# Fitting a minibinder to nucleoside 2-deoxyribosyltransferase

Our target is a nucleoside 2-deoxyribosyltransferase from the FCB group of bacteria. The site is built mostly from helices, with a few loop residues, and it presents a mixture of charged, polar and aromatic side chains.

Here is the target: MTNPDTLLVYLAGHIHGGWRDHVRKLCAEKGLEITFKGPCEDHGLSDDIGVKVLGVSESNVGESGYFPRVKDDLGGRVNDLRTRVWIARCDLLIAYFDEDHTNYRQWNTSSDIGEAARHNKPVIVVHGPGFRHSLKELDARADFVVNNLEQAVETLAYICEK

And here is our starting point, a three-helix minibinder of 85 residues: SPTLSAEEARRIADELYERYRRIIERRMRRRGPGGDEEEDALDLEALEQFRRSAQNVLRDYIAGEISVDEFRDNVRGMREFLDFR

The two are predicted to dock like this:
């Protein structure tokens, strides 16, 4: 029997700006029993994980192997496994679209929403008014849409209410 | 070696843009002549933003700043975004 008091939340969004730490701090301050998952936040480990597991190094890949490319390819594969495992297991996914992130590649967040939808997972979408038009179809598929991370945390607080 | 040449990456980026352009054009056509000028302008702005973003992903891939797997992840996300349309 699972622990009904521990919620597993997947935090989808860009990896910059400390917004995941902000969410975790707000939830901790409210005493919420939540386990958060998302991309690996240890960038060194995340970058190196594929070659670390397989024992691949610059010295054993050879020049024709292009070690930086091999490292990136293998790391990406392991990180995709991580993402798919935790979205499939989460109770709910929060998708954060940050209006202020310039030159942003937020497309993986759309892919994460799609993965959650394929597993029938509840989705909360978080974005400010500048994204209202461009995200209107995503909003229509979300279970709840909020305008900031504080409102997302307030929603989680209610879900956790005994 | 990469499984995706620069030419193939460009084709993928162009196909994503063309797909969104067709979606936007269908919406504008359904609204008809003299439809909603504000909504049309917002749709065209969103299309231009998507075009620029797709070109940035392509440029970064060609320059080697992102891996082929990162490029494919971005393409998958763009396709999912369009699928919601």
């Amino acid at each position: 029997m699972t622990n009904p008091d521990t919620l597993l939340v997947y935090l989808a969004g860009h990896i910059h700006g400390g917004w995941r730490d902000h969410v975790r701090k707000l939830c901790a301050e409210k005493g919420l029993e939540i386990t958060f998952k998302g991309p690996c936040e240890d960038h060194g480990l995340s970058d190196d994980i594929g070659v670390k597991v397989l024992g691949v190094s610059e010295s054993n890949v050879g020049e024709s192997g292009y070690f930086p490319r091999v490292k990136d390819d293998l790391g990406g594969r392991v990180n995709d496994l991580r993402t798919r495992v935790w979205i499939a297991r989460c109770d709910l996914l929060i998708a954060y679209f940050d209006e202020d992130h310039t030159n942003y590649r937020q497309w993986n967040t759309s892919s994460d929403i799609g993965e959650a939808a394929r597993h029938n997972k509840p989705v909360i979408v978080v974005h400010g008014p500048g994204f209202r038009h461009s995200l209107k179809e995503l909003d229509a598929r979300a279970d709840f849409v909020v305008n900031n991370l504080e409102q997302a945390v307030e929603t989680l607080a209610y879900i956790c209410e005994k | 070696s990469p499984t995706l040449s620069a030419e193939e990456a460009r084709r993928i980026a162009d196909e994503l843009y063309e797909r969104y352009r067709r979606i936007i054009e269908r919406r504008m056509r359904r609204r008809g002549p003299g439809g909603d000028e504000e909504e049309d302008a917002l749709d065209l702005e969103a299309l231009e933003q998507f075009r620029r973003s797709a070109q940035n992903v392509l440029r970064d891939y060609i320059a080697g700043e992102i891996s082929v797997d990162e490029f494919r992840d971005n393409v998958r996300g763009m396709r999912e975004f369009l699928d919601f349309r």

None of these binders has been made or assayed, so every structure and outcome is a prediction. We compare each design with the parent sequence, meaning the best one up to that point.

## D69→Y

We begin on the binder's third helix, where D69 sits close to another negative charge, the target's D73. With tyrosine in its place, predicted affinity is essentially unchanged.

The ring rests against target G76 and N79, and the binder's own D73 picks up a hydrogen bond to target N108. Trading repulsion for packing sounds helpful, and the contacts don't explain why it brings no gain. We keep the parent sequence.

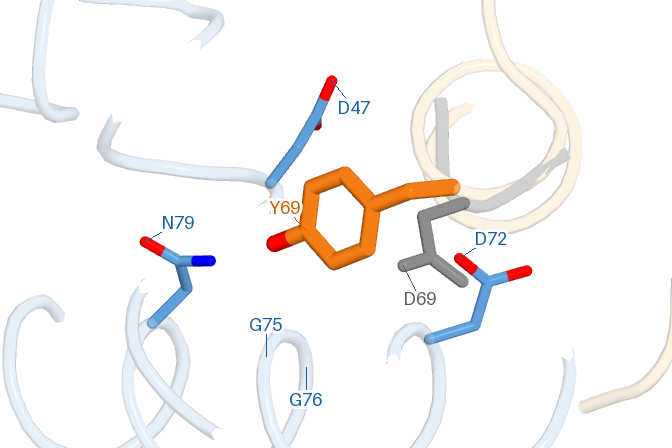
D69→Y near target D47, D72, G75, G76 and N79, with the earlier binder superimposed on the new pose, the old side chain in gray, the new one in orange and target residues in blue. These views use one predicted model apiece and draw its polar contacts as dashes; the text goes by what most predictions agree on, which may be fewer bonds.

## R27→E

On the first helix, binder R27 forms a salt bridge with target E137 while lying near the positive K136. Reverse its charge, and the design ranks about level with the parent sequence.

The glutamate finds no lasting partner, and binder R85 loses its hydrogen bond to the backbone of target S134. An attraction and a repulsion have disappeared together, so perhaps they roughly cancel. R27 stays.

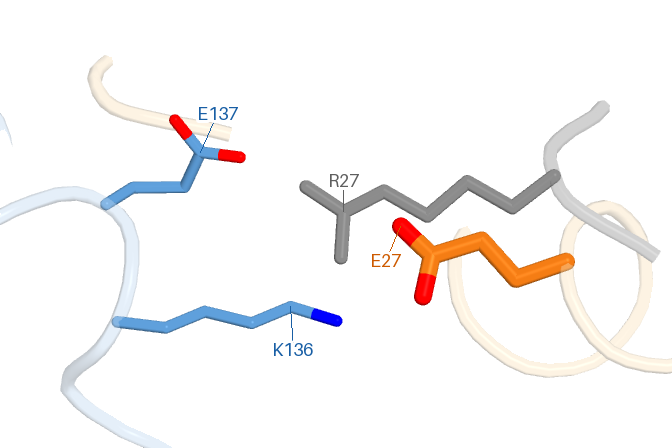
R27→E, shown with target K136 and E137.

## S53→Q

Now to the second helix, where binder S53 lies against target W107 and hydrogen-bonds to it. Glutamine here is predicted to diminish binding.

This complex cannot be placed reliably, so we have no new contacts to interpret. A longer side chain may fit poorly beside the tryptophan, but that is conjecture. We retain the serine.

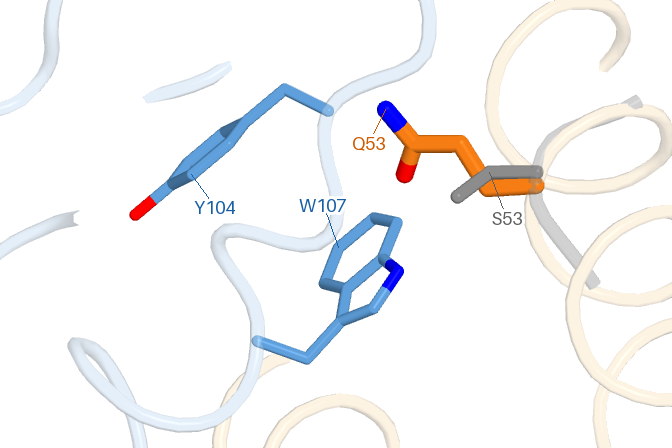
S53→Q beside target Y104 and W107, with the variant superimposed on the earlier design's pose.

## V57→L

One turn along that helix, binder V57 makes no consistent contact with the target. We change it to leucine, and predicted affinity rises.

L57 reaches the ring of target Y104, while binder N74 gains a hydrogen bond to target N108. Leucine extends a carbon farther than valine, which probably lets it cover an aromatic surface that was just out of reach. This design becomes the parent sequence.

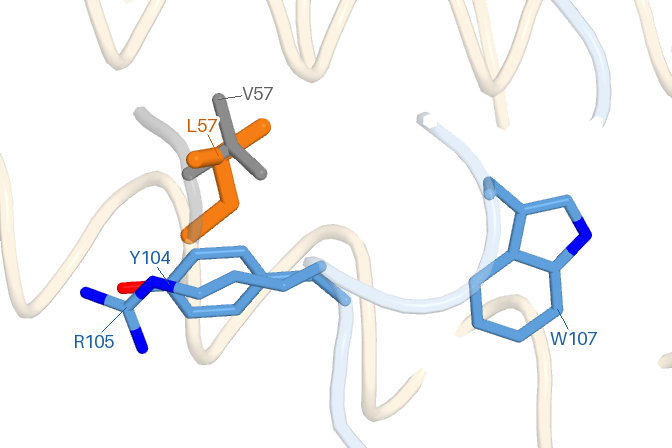
V57→L, with target Y104, R105 and W107.

## R85→Q

The binder's C-terminal residue, R85, leans on target E137, forms a salt bridge with it, and hydrogen-bonds to the backbone of S134. The glutamine design ranks higher.

Q85 keeps only the packing against E137, so the contacts don't account for the gain. One possibility is that holding a flexible terminal arginine in place costs more than its exposed interactions return. We carry Q85 forward.

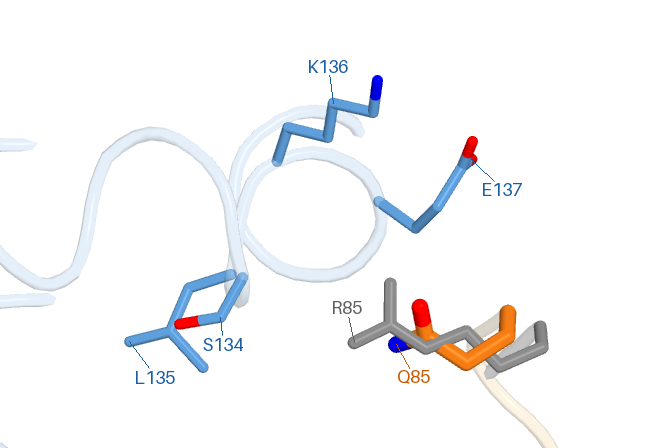
R85→Q alongside target S134, L135, K136 and E137.

## D69→Y

The parent sequence now has L57 and Q85, and its D69 still faces the like charge of target D73. In this background, tyrosine is predicted to boost binding.

Y69 lies against target D72 and G76, with hydrogen bonds to D80 and the G76 backbone. Binder D73 again gains its bond to target N108. Notice that the earlier tyrosine only packed, whereas this one also has polar partners. That may be why the same mutation fares differently, though how the background brings it about is unclear. Y69 joins the parent sequence.

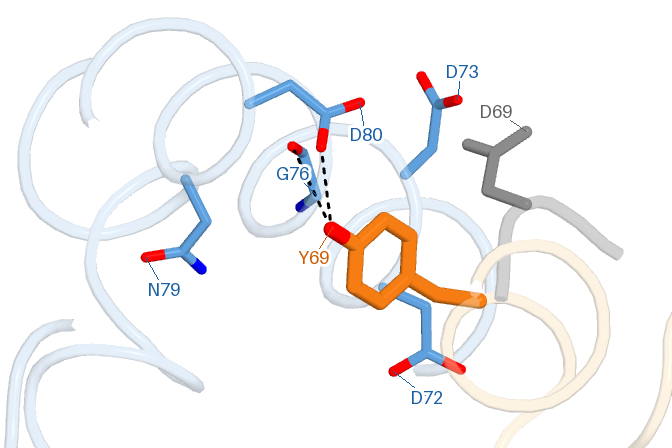
D69→Y among target D72, D73, G76, N79 and D80.

## S1→W

At the binder's N-terminus, S1 touches target Y66. Putting tryptophan there leaves predicted affinity about where it was.

The large ring contacts target V70, D73 and L74 instead. A chain end is often mobile, so packing there may add little. We leave this mutation behind.

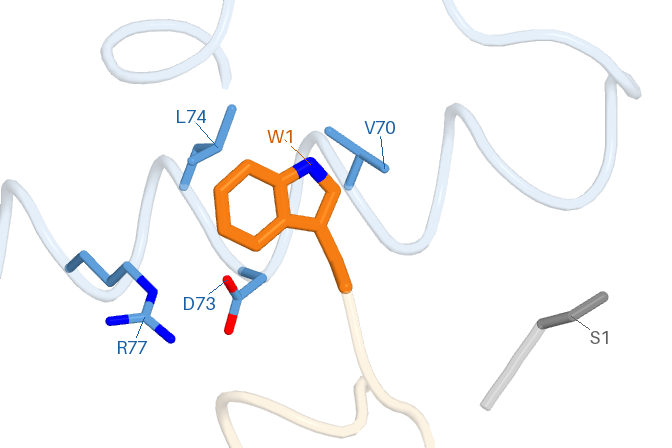
S1→W with target V70, D73, L74 and R77, the earlier binder superimposed on the new pose.

## G77→Y

Binder G77, in the third helix, hydrogen-bonds through its backbone to target S111. When it becomes tyrosine, predicted affinity falls sharply.

The ring presses against target W107, N108 and S111. Binder F50 and S53 lose their packing on W107, and Y69 loses its bond to the target's G76 backbone. New contacts, from binder Q49 to target H101 and binder R52 to target T102, evidently don't compensate. Glycine probably lets this helix approach closely, and a bulky side chain forces the interface to rearrange. G77 stays.

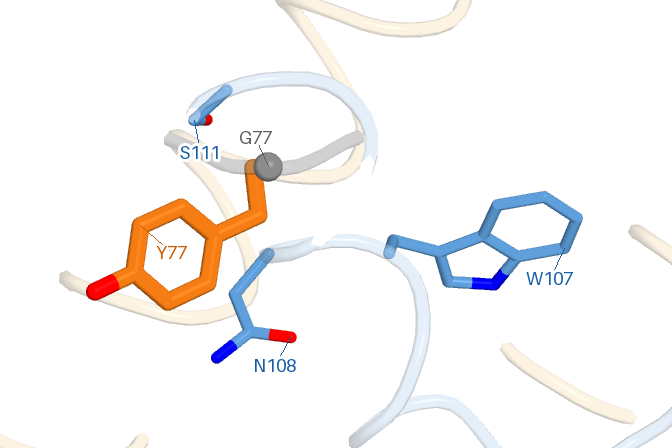
G77→Y, shown with target W107, N108 and S111.

## D73→R

The binder's D73 hydrogen-bonds to target N108, but it also sits near the acidic target residue D80. With arginine, the design ranks higher.

R73 forms a salt bridge with D80, and turning repulsion into attraction is the likely benefit. Nearby, binder Y69 now packs against D80, and binder S67 adds contacts with target D72 and D73. Some interactions go: binder S53's packing on W107, Y69's bond to the G76 backbone, and binder E70's salt bridge with target R105. We take R73 into the parent sequence.

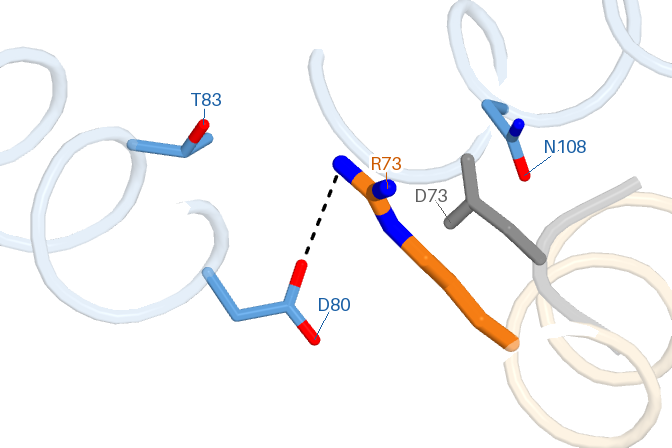
D73→R, with target D80, T83 and N108.

## P2→L

Back near the N-terminus, binder P2 has no regular partner on the target. Leucine makes no appreciable difference to predicted binding.

L2 meets target Y66 and D73, and binder S53 regains its packing against W107. As at the neighboring position, extra contact from this loop seems to count for little. The parent sequence keeps its proline.

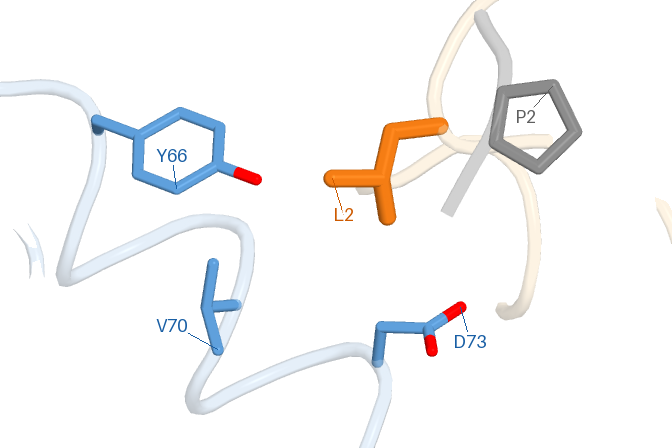
P2→L near target Y66, V70 and D73.

## L57→K

Binder L57 rests on target Y104. Substitute lysine, and the design ranks far lower.

K57 makes no sustained contact, and binder N56 and D60 also let go of Y104. Binder S53 packs against W107 again and R73 gains a salt bridge with target D112, without rescuing the design. Taken together, valine, leucine and lysine suggest that this position needs both reach and a nonpolar tip. We keep leucine.

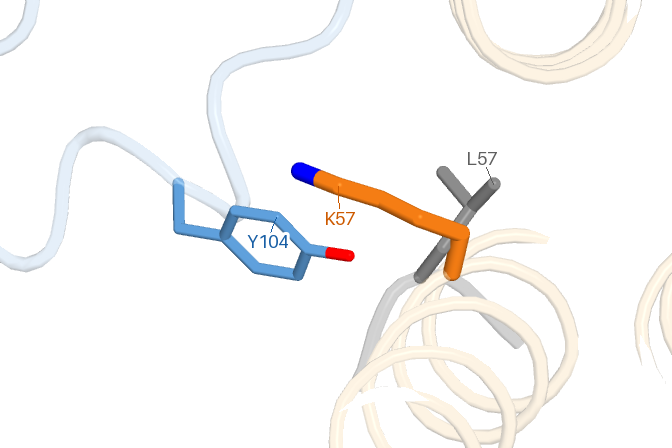
L57→K beside target Y104.

## E70→K

On the third helix, binder E70 touches target D72, acid against acid. We swap in lysine, and predicted affinity holds steady.

K70 forms a salt bridge with D72 and packs against it and target G76. The contacts don't tell us why this reversal is neutral when the one at position 73 helps, although water may screen this pair more. E70 remains.

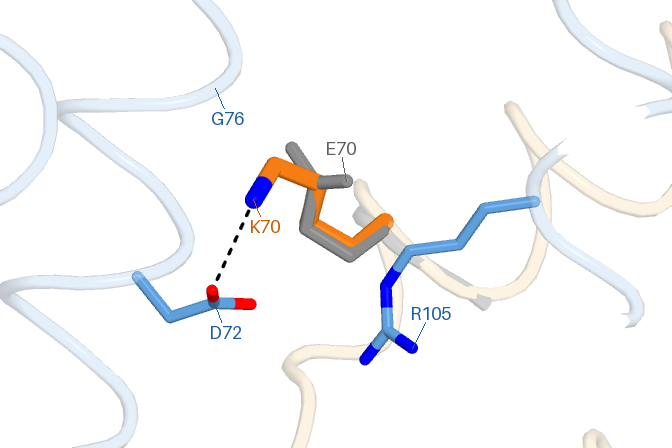
E70→K, shown with target D72, G76 and R105.

## E80→M

Binder E80 lies across target S110, S111 and G114 and makes a salt bridge with R118. The methionine design ranks alongside the parent sequence.

M80 preserves the packing and gives up the salt bridge. Covering this patch may matter more than the charge does, or better nonpolar contact may offset the loss. We continue with E80.

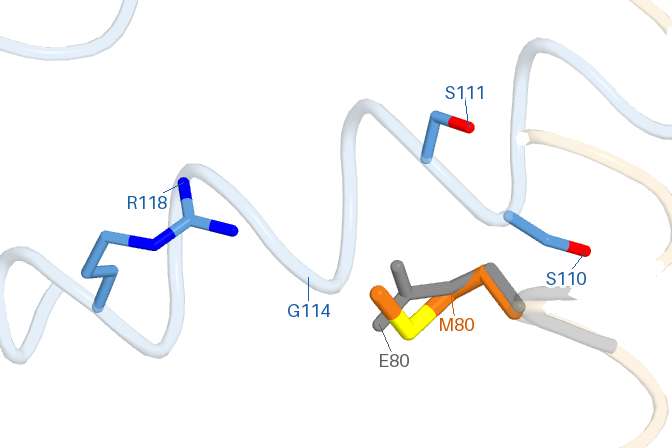
E80→M with target S110, S111, G114 and R118.

## G77→T

We return to binder G77 and its backbone hydrogen bond to target S111. Threonine is predicted to diminish binding.

T77 contacts target W107, N108 and S111 and hydrogen-bonds to N108. Binder E39, Y61 and E80 gain hydrogen bonds too. But binder S53 loses its bond to W107, N74 its bond to N108, and R76 its salt bridge with target D80. Threonine costs less than tyrosine, which fits a tight space where more bulk means more disruption. We stay with glycine.

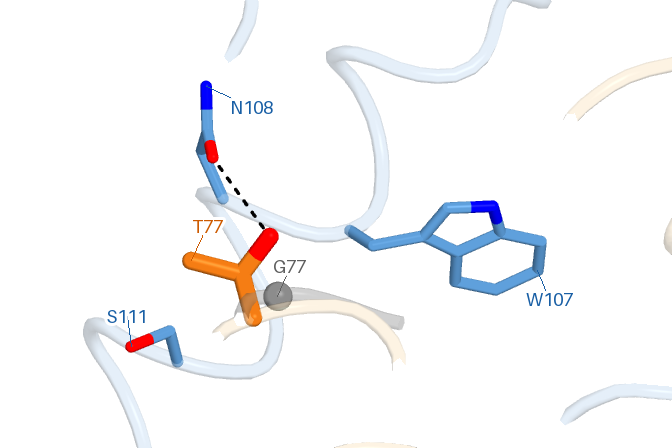
G77→T beside target W107, N108 and S111.

## N56→D

In the second helix, binder N56 sits against target Y104. With aspartate, predicted affinity hardly moves.

D56 touches the same ring. The two side chains are nearly the same shape, so this contact probably depends little on their difference in charge. The parent sequence is unchanged.

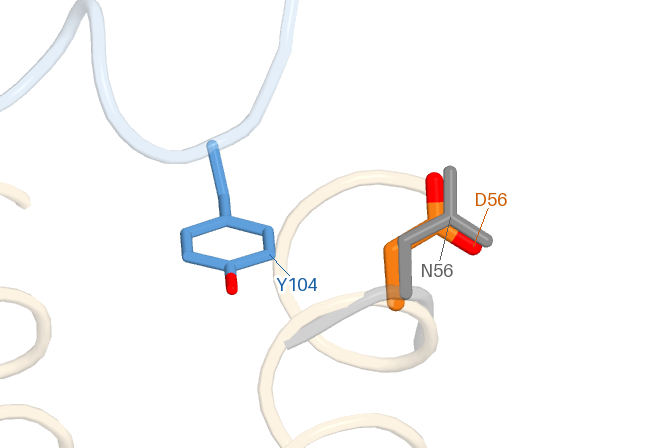
N56→D, shown with target Y104.

## R76→F

Binder R76 reaches from the third helix to form a salt bridge with target D80. Replace it with phenylalanine, and predicted affinity falls steeply.

The ring settles against target S111, the salt bridge is gone, and binder S67 loses its hydrogen bonds to target D72. Binder E70 pairs with target R105 and F81 reaches target L135, but apparently that is poor compensation. The likely lesson is that D80 favors a positive partner here, even with R73 close by. R76 is retained.

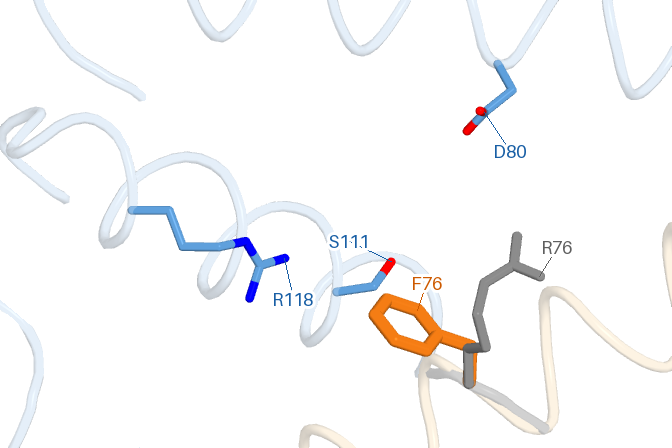
R76→F with target D80, S111 and R118.

## V57→L + D69→Y + D73→R + R85→Q

The best design of the series carries these mutations. It ranks far higher than the start, and its interface is predicted with confidence.

Here is its sequence: SPTLSAEEARRIADELYERYRRIIERRMRRRGPGGDEEEDALDLEALEQFRRSAQNLLRDYIAGEISVYEFRRNVRGMREFLDFQ

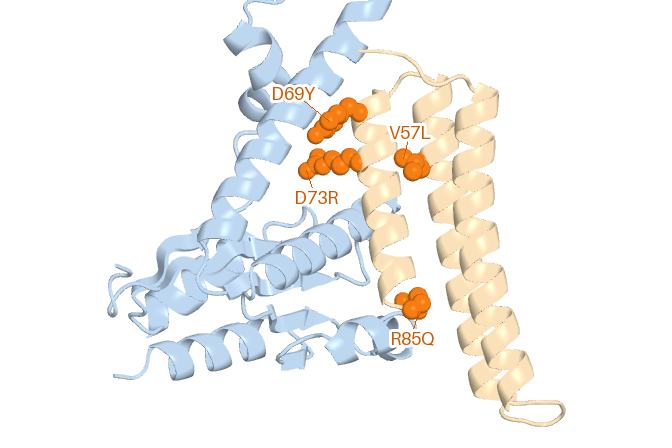
The whole final complex, with the target in pale blue, the binder in pale orange and the side chains that differ from the start as orange spheres.

So what does this target want from a binder? Around its Y104 and W107, the predictions favor nonpolar cover. Leucine at binder position 57 reaches Y104, while F50, M78 and F81 lie against W107, though no mutation probes those last residues. Beside them, a small serine at 53 is preferred to glutamine.

Around target D80, the predictions favor arginines at binder positions 73 and 76, along with a tyrosine at 69 when it can hydrogen-bond. Opposite target S111, they favor glycine at 77. At the C-terminus, glutamine ranks above arginine, next to a binder F84 that nestles against target I113 and L138. Binder positions 1, 2, 27, 56, 70 and 80 seem indifferent to the substitutions we have seen.

The predictions argue against bulk at 77, lysine at 57, an acid at 73 and an aromatic replacement for R76. They favor a close-fitting third helix, with positive charge facing the target's D80, and a second helix with a nonpolar side chain long enough to meet its Y104.